The target is serine acetyltransferase from Eubacteriales, possibly just one domain of it.

Target sequence: MLEINMDHFRLFGNEKIAIRSFKDYRFLYMYCWRKIKAGSRMTLLYKVILKNLRRHYHIEIPYTVEIGEGFSMDHAYDITINSKAIIGKNVTMYKGSTIGCDAKGVPVLGDLVYVGLNATIVGGVRIGNNVLIAANSFVNFNVPSNSVVLGNPGQIHFKENSTKGYLLNIVR

Starting binder: MEYLSLLLSGEKDGQIVVEVTPPEDLRPFKPIEILREEYKRLVAEAKRKLEESGADETVIEYDGKEYIVEKQDVEIASQFLQ

The predicted pose of the binder on its target:
């Protein structure tokens, strides 16, 4: 339950889950997703809700993914995460972004990562903490902490606090 | 044996910050500070070993410990140093 409250905080700036919170499908999605992963008695109901959201918004996040607290999606549409991915705290994925596999494996993301519009991260790569993956960037290499990645193919640039201004309502 | 990324994650007062990933934790996490000249030496040594072996990774020694370094990371680090 704490994870759901942190996800709520990332979207709304507070932890107080209200009935109106479920009008935002980004929160509804993560609420159901985390309940299913936790083995809720209402799993079948939540799966029906997620199937409908997947059909409408094309969000594909398997329940086997490990996702830290405070996960959010911006313009949540056409977002794909491979089933074996590991994702840290305070990660945001924007519309059209992909975390995918290749022959060498599946990405592992640290904390405070922003995955921009249509950005792609693939392969057995490690993404550090405080990393901004810019829109339309392609990443199939390791990215150290405190980076901005630009372009296709991606180019790494050092920047402290790279996600400041992109990640809102950071949870501790 | 831990992975040493050799990718710059910080720089302060003549020291390069890079990251070590323990085998039990796949996320990059532990920062270590390396003198710039030592960093250059490590990158050059790793590049030479990888060129000689043709492998995708090699082992280097730093501060009495052995680390795995990956070819793609070394290539990126080498370009950064040029």
């Amino acid at each position: 339950m704490l994870e759901i409250n942190m996800d709520h905080f990332r979207l709304f700036g507070n932890e107080k889950i209200a009935i109106r919170s479920f009008k935002d499908y980004r929160f509804l999605y993560m609420y159901c997703w985390r309940k299913i992963k936790a083995g809720s008695r209402m799993t079948l109901l939540y799966k029906v809700i997620l199937k409908n959201l997947r059909r409408h918004y094309h969000i594909e996040i398997p329940y086997t993914v490990e996702i830290g607290e405070g996960f959010s999606m911006d313009h949540a549409y056409d977002i794909t995460i491979n089933s074996k991915a590991i994702i840290g705290k305070n990660v945001t994925m924007y519309k059209g972004s992909t975390i995918g596999c290749d022959a060498k494996g599946v990405p592992v993301l640290g904390d405070l990562v922003y995955v921009g519009l249509n950005a792609t991260i693939v392969g057995g790569v490690r993404i550090g903490n405080n990393v901004l993956i810019a829109a339309n960037s392609f990443v199939n290499f390791n990215v150290p902490s405190n980076s901005v990645v630009l372009g296709n193919p991606g180019q790494i640039h050092f920047k402290e606090n790279s996600t400041k201004g992109y990640l809102l309502n950071i949870v501790r | 044996m831990e992975y040493l990324s050799l990718l710059l994650s910080g720089e302060k007062d003549g020291q390069i910050v890079v990251e070590v990933t323990p085998p039990e934790d796949l996320r990059p996490f532990k920062p270590i500070e390396i003198l710039r000249e030592e960093y250059k030496r490590l990158v050059a040594e790793a590049k030479r070993k990888l060129e000689e072996s043709g492998a995708d990774e090699t082992v280097i020694e730093y501060d009495g410990k052995e680390y795995i370094v990956e070819k793609q990371d070394v290539e990126i680090a080498s370009q950064f140093l040029q």

All structures and outcomes here are computed, so every statement about binding is a prediction from a modeled interface and not a measurement.

## Trial 1: two loop positions

Problem: What does Leu8→Lys + Phe29→Asn do to the starting binder?

Solution: Predicted affinity increases, and this becomes the parent sequence. Lys8 rests against target Phe158, as leucine did. Phe29 only grazed target Asn129, and Asn29 has no lasting contact. Both positions become more polar, but the contacts don't explain the gain.

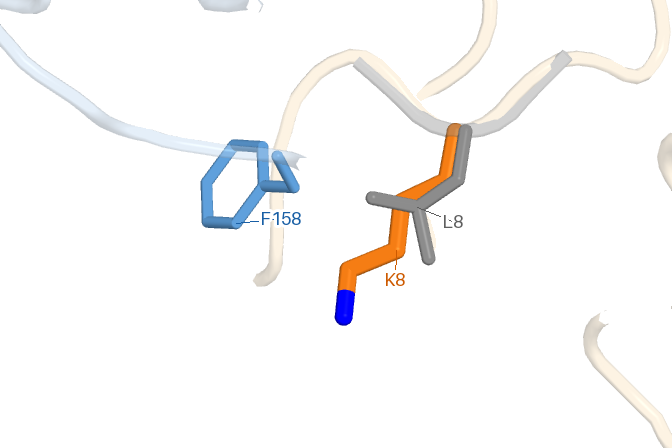
Leu8→Lys beside target Phe158, with the old side chain gray, the new one orange and target residues blue. Dashes in these pictures mark polar contacts in a single prediction; the description keeps to bonds found in a majority of the models.

## Trial 2: entering the first strand

Problem: How does the binder respond to Lys8→Arg + Ser9→Ile?

Solution: The pair is predicted to be severely damaging. Ile9 keeps its backbone hydrogen bond to target Asn146 and touches Pro144 as well as Ser145. However, Arg8 only skims target Phe158, and binder Ile76 loses target Phe141 and Ile156. The bulkier side chains may shift how the binder sits.

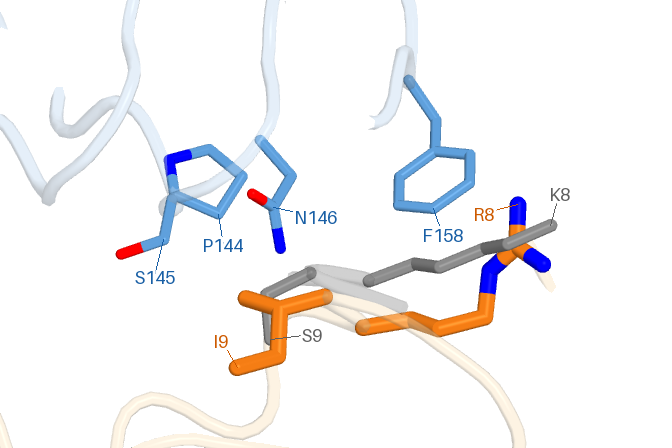
Lys8→Arg + Ser9→Ile with target Pro144, Ser145, Asn146 and Phe158.

## Trial 3: second strand and second helix

Problem: What follows from Glu19→Lys + Gln72→Ala?

Solution: Predicted affinity decreases sharply, and no reliable complex emerges. In the parent sequence, Glu19 hydrogen-bonds to target Ser145, including its backbone, while Gln72 lies against target Phe141. Lysine cannot accept those bonds and alanine has little reach, so either edit could be responsible.

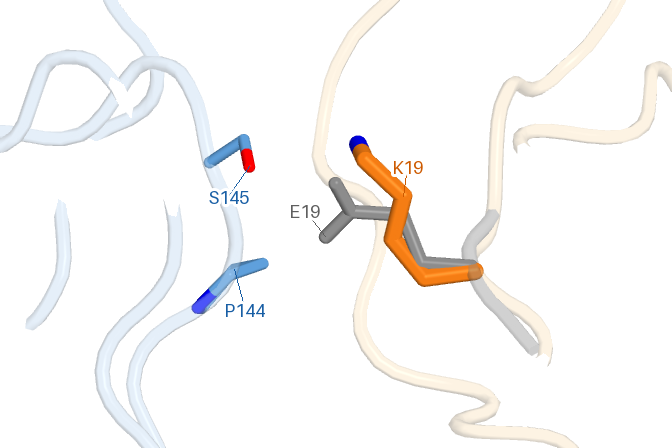
Glu19→Lys, overlaid on the earlier pose, near target Pro144 and Ser145.

## Trial 4: two acidic side chains

Problem: At the same positions, what about Glu19→Asp + Gln72→Glu?

Solution: This is predicted to be highly damaging, leaving the binder's placement uncertain. Asp19 retains the acidic group that bonded to target Ser145, on a shorter arm. Glu72 adds a charge where neutral glutamine met target Phe141. This trial alone cannot separate their effects.

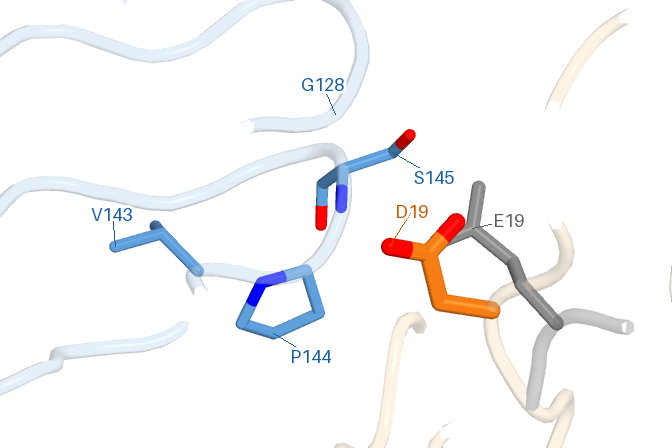
Glu19→Asp, superimposed on the earlier pose, with target Gly128, Val143, Pro144 and Ser145.

## Trial 5: positions 7 and 9

Problem: How does Leu7→Met + Ser9→Lys fare?

Solution: Predicted affinity decreases steeply, with no dependable binding pose. Leu7 had nestled against target Asn142 and Pro144, and Ser9 against target Ser145. As in trial 2, a larger residue at position 9 accompanies a large loss, which suggests limited room, though methionine may contribute.

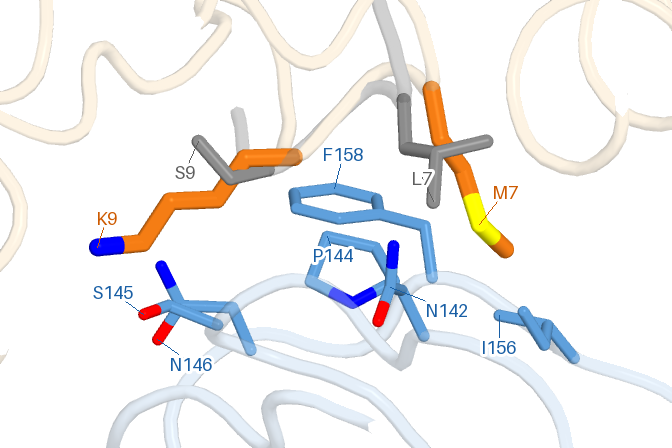
Leu7→Met + Ser9→Lys, laid onto the earlier pose, near target Asn142, Pro144, Ser145 and Asn146.

## Trial 6: moving a proline

Problem: What happens with the loop edits Leu26→Pro + Pro28→Val?

Solution: The pair is predicted to be advantageous and joins the parent sequence. Pro26 keeps leucine's contact with target Val108, while target Ile86 passes to binder Arg27, which gives up a salt bridge to target Asp111. Val28 drops proline's contact with target Arg126. Moving the rigid proline may improve the loop's shape, but the contacts alone don't account for the benefit.

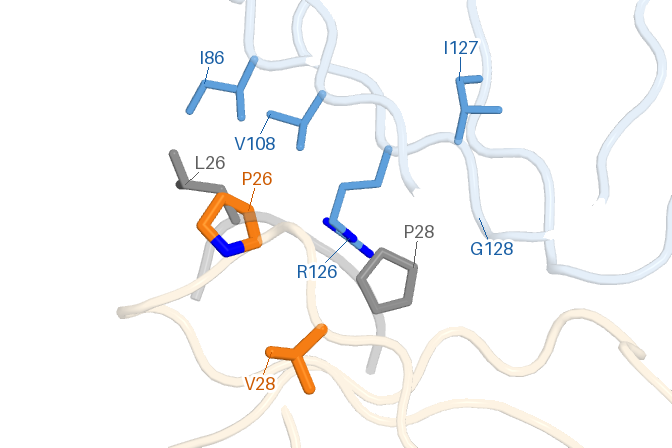
Leu26→Pro + Pro28→Val with target Ile86, Val108 and Arg126.

## Trial 7: strand, loop and helix

Problem: What is the effect of Glu19→Asp + Leu35→Ser + Ile76→Leu?

Solution: Predicted affinity increases, and all three edits are carried forward. Asp19 preserves the hydrogen bonds to target Ser145. Position 35 stays clear of the target, and Leu76 releases target Phe141 and Ile156. Meanwhile, binder Arg27 gains target Ile87 and Gly88, and binder Asn29 gains target Gly128, suggesting that their loop settles closer.

No single edit can be credited. Still, Asp19 is tolerated here, which casts suspicion on Gln72→Glu in trial 4.

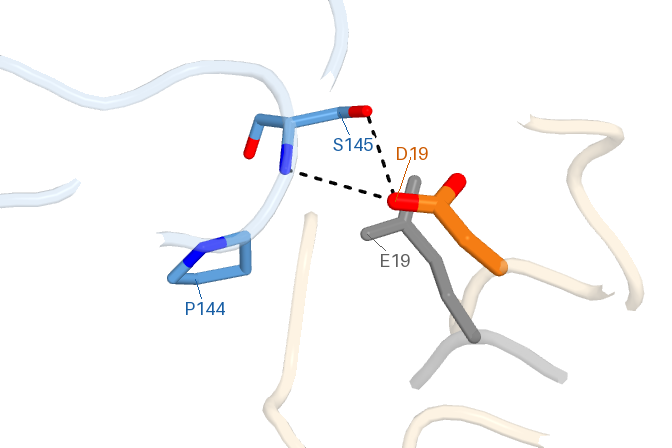
Glu19→Asp beside target Pro144 and Ser145.

## Trial 8: positions 27 and 29

Problem: How does Arg27→Ile + Asn29→Ser affect the design?

Solution: Predicted affinity decreases greatly. Ile27 still touches target Ile86 and Gly88 but cannot supply arginine's hydrogen bond to the backbone of target Ile87. Asn29 had fitted against target Gly128 and Asn129, bonding to the latter through both backbone and side chain. Serine retains only side-chain bonding, so the loop probably loosens at both positions.

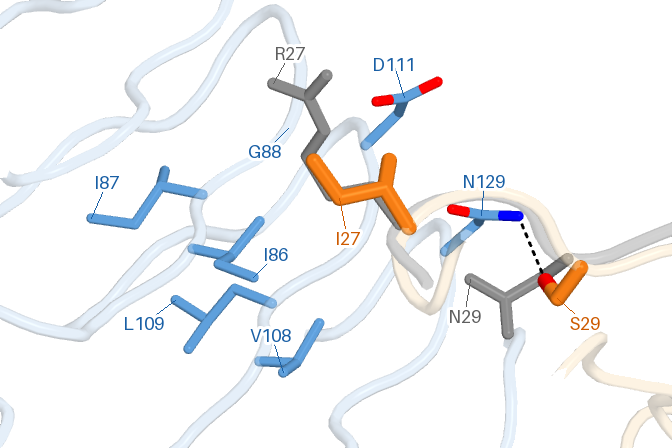
Arg27→Ile + Asn29→Ser near target Ile86, Ile87, Gly88 and Asn129.

## Trial 9: two loops and the fifth strand

Problem: What comes of Lys8→Phe + Asn29→Ser + Glu70→Ala?

Solution: Together they are predicted to be damaging. Phe8 reaches target Phe158, whereas Lys8 by now only brushes target Pro144. But Ser29 keeps just the backbone bond to target Asn129, and Ala70 forfeits glutamate's salt bridge to target Arg126 and hydrogen bond to target Asn142. The aromatic contact apparently cannot offset these losses.

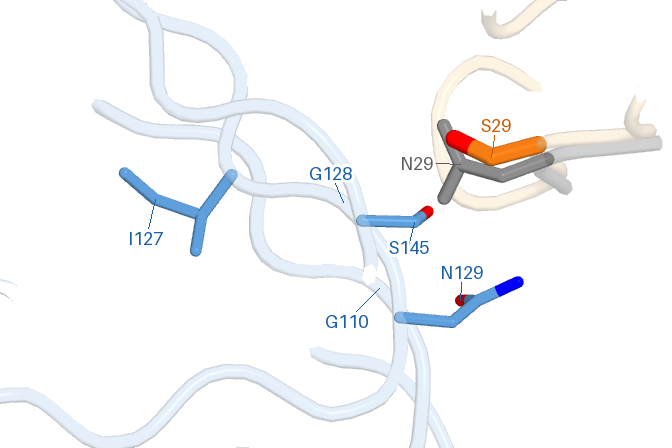
Asn29→Ser with target Gly128 and Asn129.

## Trial 10: positions 3 and 27

Problem: Where does Tyr3→Arg + Arg27→Ile leave the binder?

Solution: Predicted affinity decreases. Arg3 lies against target Arg126, as tyrosine did, but brings two positive charges together, which is probably unfavorable. Ile27 again lacks the bond to target Ile87, and binder Pro26 slips off target Val108.

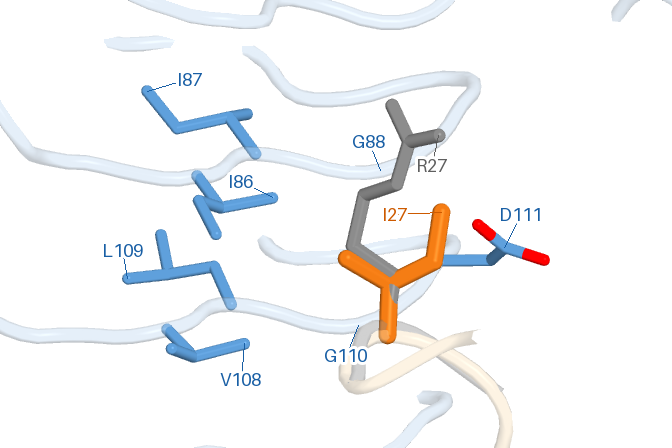
Arg27→Ile near target Ile86, Ile87, Gly88 and Val108.

## Trial 11: two aspartates

Problem: What does Asp19→Tyr + Asp73→Glu do?

Solution: The combination is predicted to be severely damaging, and the model cannot place the binder reliably. Asp19 had hydrogen-bonded to target Ser145, and helical Asp73 to target Asn142. A bulky ring at one site or a longer acid at the other could spoil these close polar fits.

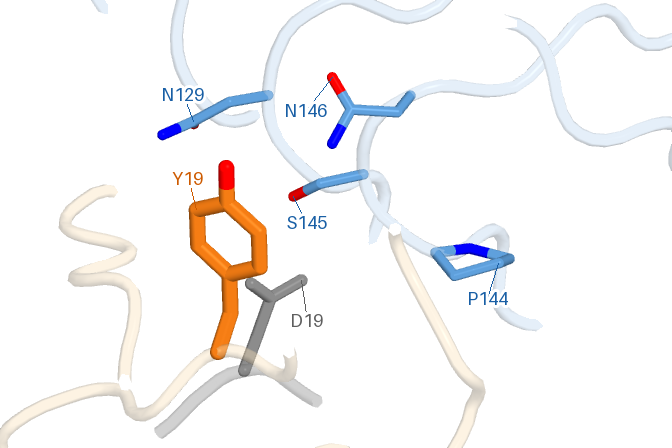
Asp19→Tyr with target Asn129, Pro144, Ser145 and Asn146.

## Trial 12: two alanines

Problem: What is the result of Asp19→Ala + Asn29→Ala?

Solution: Predicted affinity decreases drastically, and no convincing pose remains. Alanine's methyl group can replace neither Asp19's hydrogen bonds to target Ser145 nor Asn29's side-chain bonding to target Asn129. The interface seems to depend on at least one of these polar anchors.

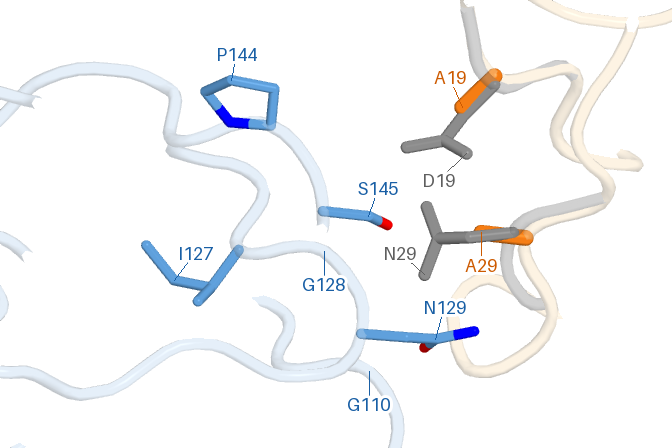
Asp19→Ala + Asn29→Ala, overlaid on the earlier pose, near target Gly128, Asn129 and Ser145.

## Trial 13: positions 8, 10 and 73

Problem: How does the binder take Lys8→Asn + Gly10→Arg + Asp73→Glu?

Solution: The set is predicted to be highly damaging, with the complex left unresolved. Lys8 and Gly10 had only glancing contacts, with target Pro144 and Phe158 respectively. Glu73 recurs from trial 11 and may disturb the bond to target Asn142, although replacing a strand glycine with arginine could also be disruptive.

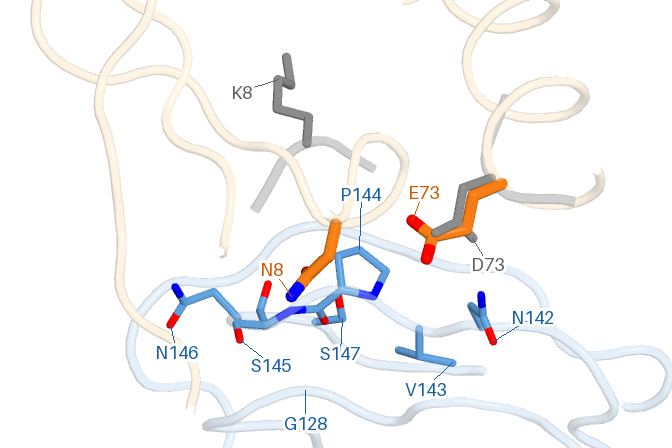
Lys8→Asn + Asp73→Glu, superimposed on the earlier pose, with target Asn142, Pro144 and Ser145.

## Trial 14: positions 3 and 72

Problem: What changes with Tyr3→Gln + Gln72→Ile?

Solution: Predicted affinity decreases. Gln3 maintains contact with target Arg126, and binder Asp73 gains a salt bridge to it. However, Gln72 in the parent sequence now hydrogen-bonds to the backbone of target Asn142, while nonpolar Ile72 merely grazes that residue and target Phe141. The missing bond is a plausible cause.

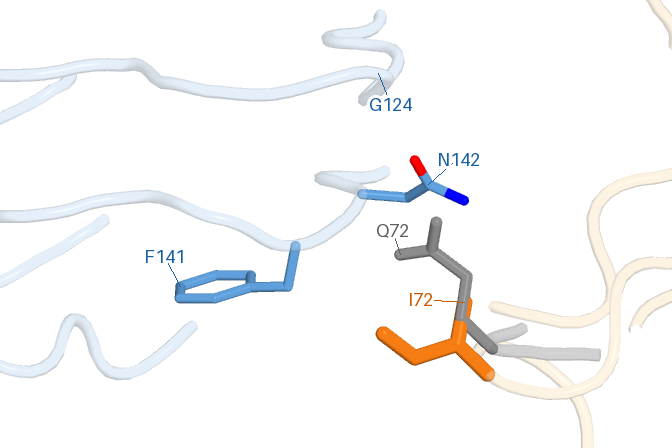
Gln72→Ile near target Gly124, Phe141 and Asn142.

## Trial 15: proline and arginine

Problem: What about Asp19→Pro + Gln72→Arg?

Solution: A large decrease in affinity is predicted, without a trustworthy pose. Proline removes the acid that bonded to target Ser145 and may distort the binder's second strand. Arginine puts a long, positive side chain where glutamine fitted target Asn142, not far from target Arg126.

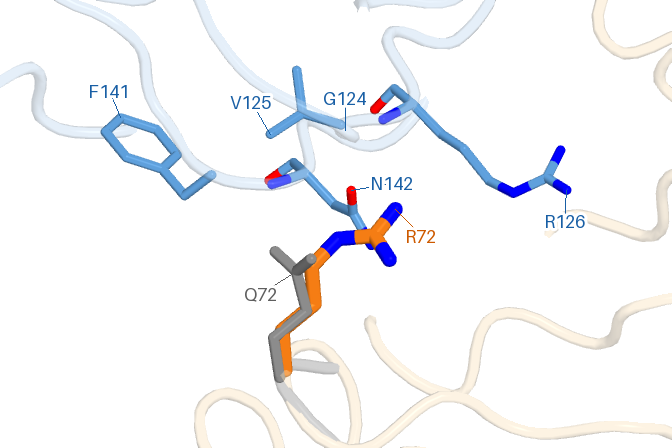
Gln72→Arg, laid onto the earlier pose, with target Arg126, Phe141 and Asn142.

## Trial 16: an isoleucine and two lysines

Problem: How does Asp19→Ile + Pro26→Lys + Arg41→Lys perform?

Solution: These edits are predicted to be severely damaging, and the binder finds no well-defined position. Isoleucine cannot reproduce aspartate's bonds to target Ser145. Lysine brings charge and flexibility where Pro26 sat on the hydrophobic target residues Ile86 and Val108. Arg41, in the first helix, had no stable target contact and seems a less likely cause.

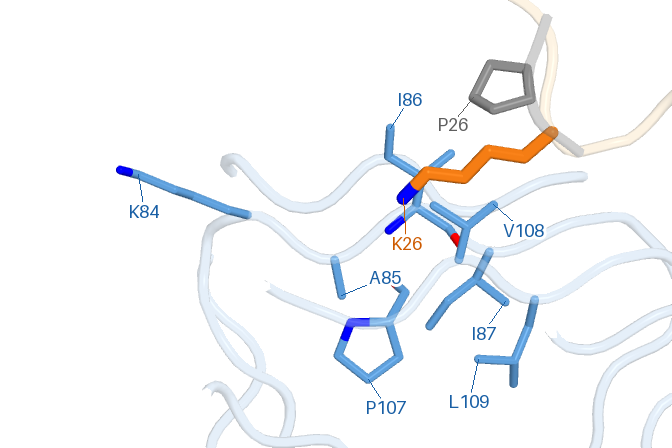
Pro26→Lys, overlaid on the earlier pose, near target Ile86 and Val108.

## Trial 17: positions 8 and 70

Problem: What follows from Lys8→His + Glu70→Gln?

Solution: Predicted affinity decreases. His8, like lysine, only skims target Pro144. Gln70 keeps the hydrogen bond to target Asn142 but loses the salt bridge to target Arg126. Binder Thr21 and Pro26 pick up contacts with that arginine, while Tyr3 leaves it and Asp19 loses its bond to the target Ser145 backbone. Together with trial 9, this suggests that position 70's negative charge matters.

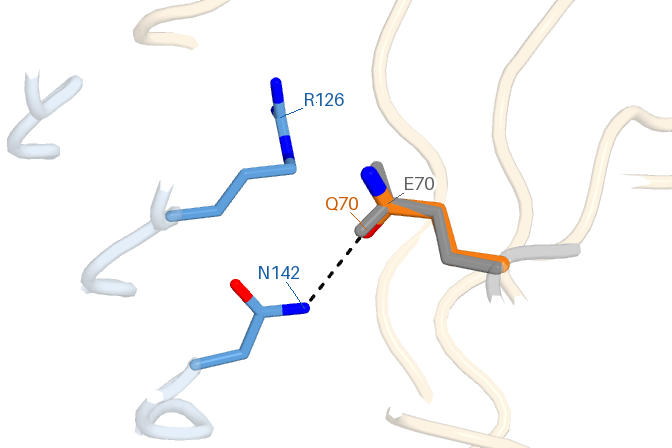
Glu70→Gln with target Arg126 and Asn142.

## What this target wants

The best design comes from trial 7 and includes the edits of trials 1 and 6. It has a confidently modeled interface and far higher predicted affinity than the starting binder.

Final binder: MEYLSLLKSGEKDGQIVVDVTPPEDPRVNKPIEISREEYKRLVAEAKRKLEESGADETVIEYDGKEYIVEKQDVELASQFLQ

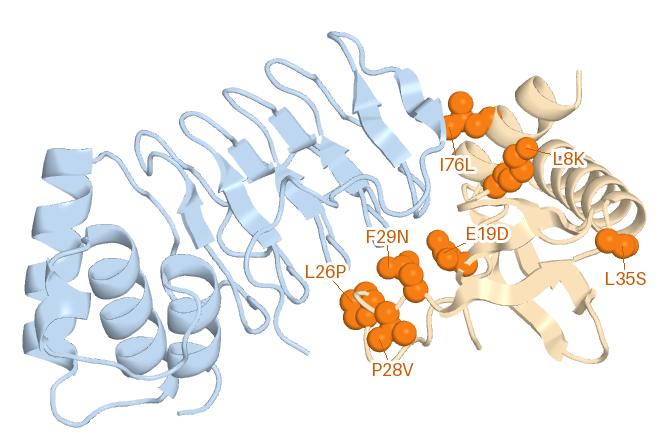
The final complex, with the target pale blue, the binder pale orange and side chains that differ from the start as orange spheres.

Because edits always came in groups, preferences at single positions are inferences. The predictions favor well-placed polar groups facing the target's loops. These include an acid at binder position 19 for target Ser145, and Glu70's negative charge for target Arg126. Neutral Gln72 and short, acidic Asp73 both hydrogen-bond to target Asn142. In the binder's loop, Arg27 bonds to the backbone of target Ile87, and Asn29 to target Asn129.

Close packing completes the interface: binder Pro26 on target Ile86 and Val108, Leu7 on target Pro144, uncharged Tyr3 on target Arg126, and small Ser9 beside target Ser145, with a backbone bond to target Asn146.

The predictions disfavor removing the acids at binder positions 19 or 70, replacing the hydrogen-bonding side chains at 27, 29 or 72, enlarging Ser9 or Asp73, and placing positive charge near target Arg126.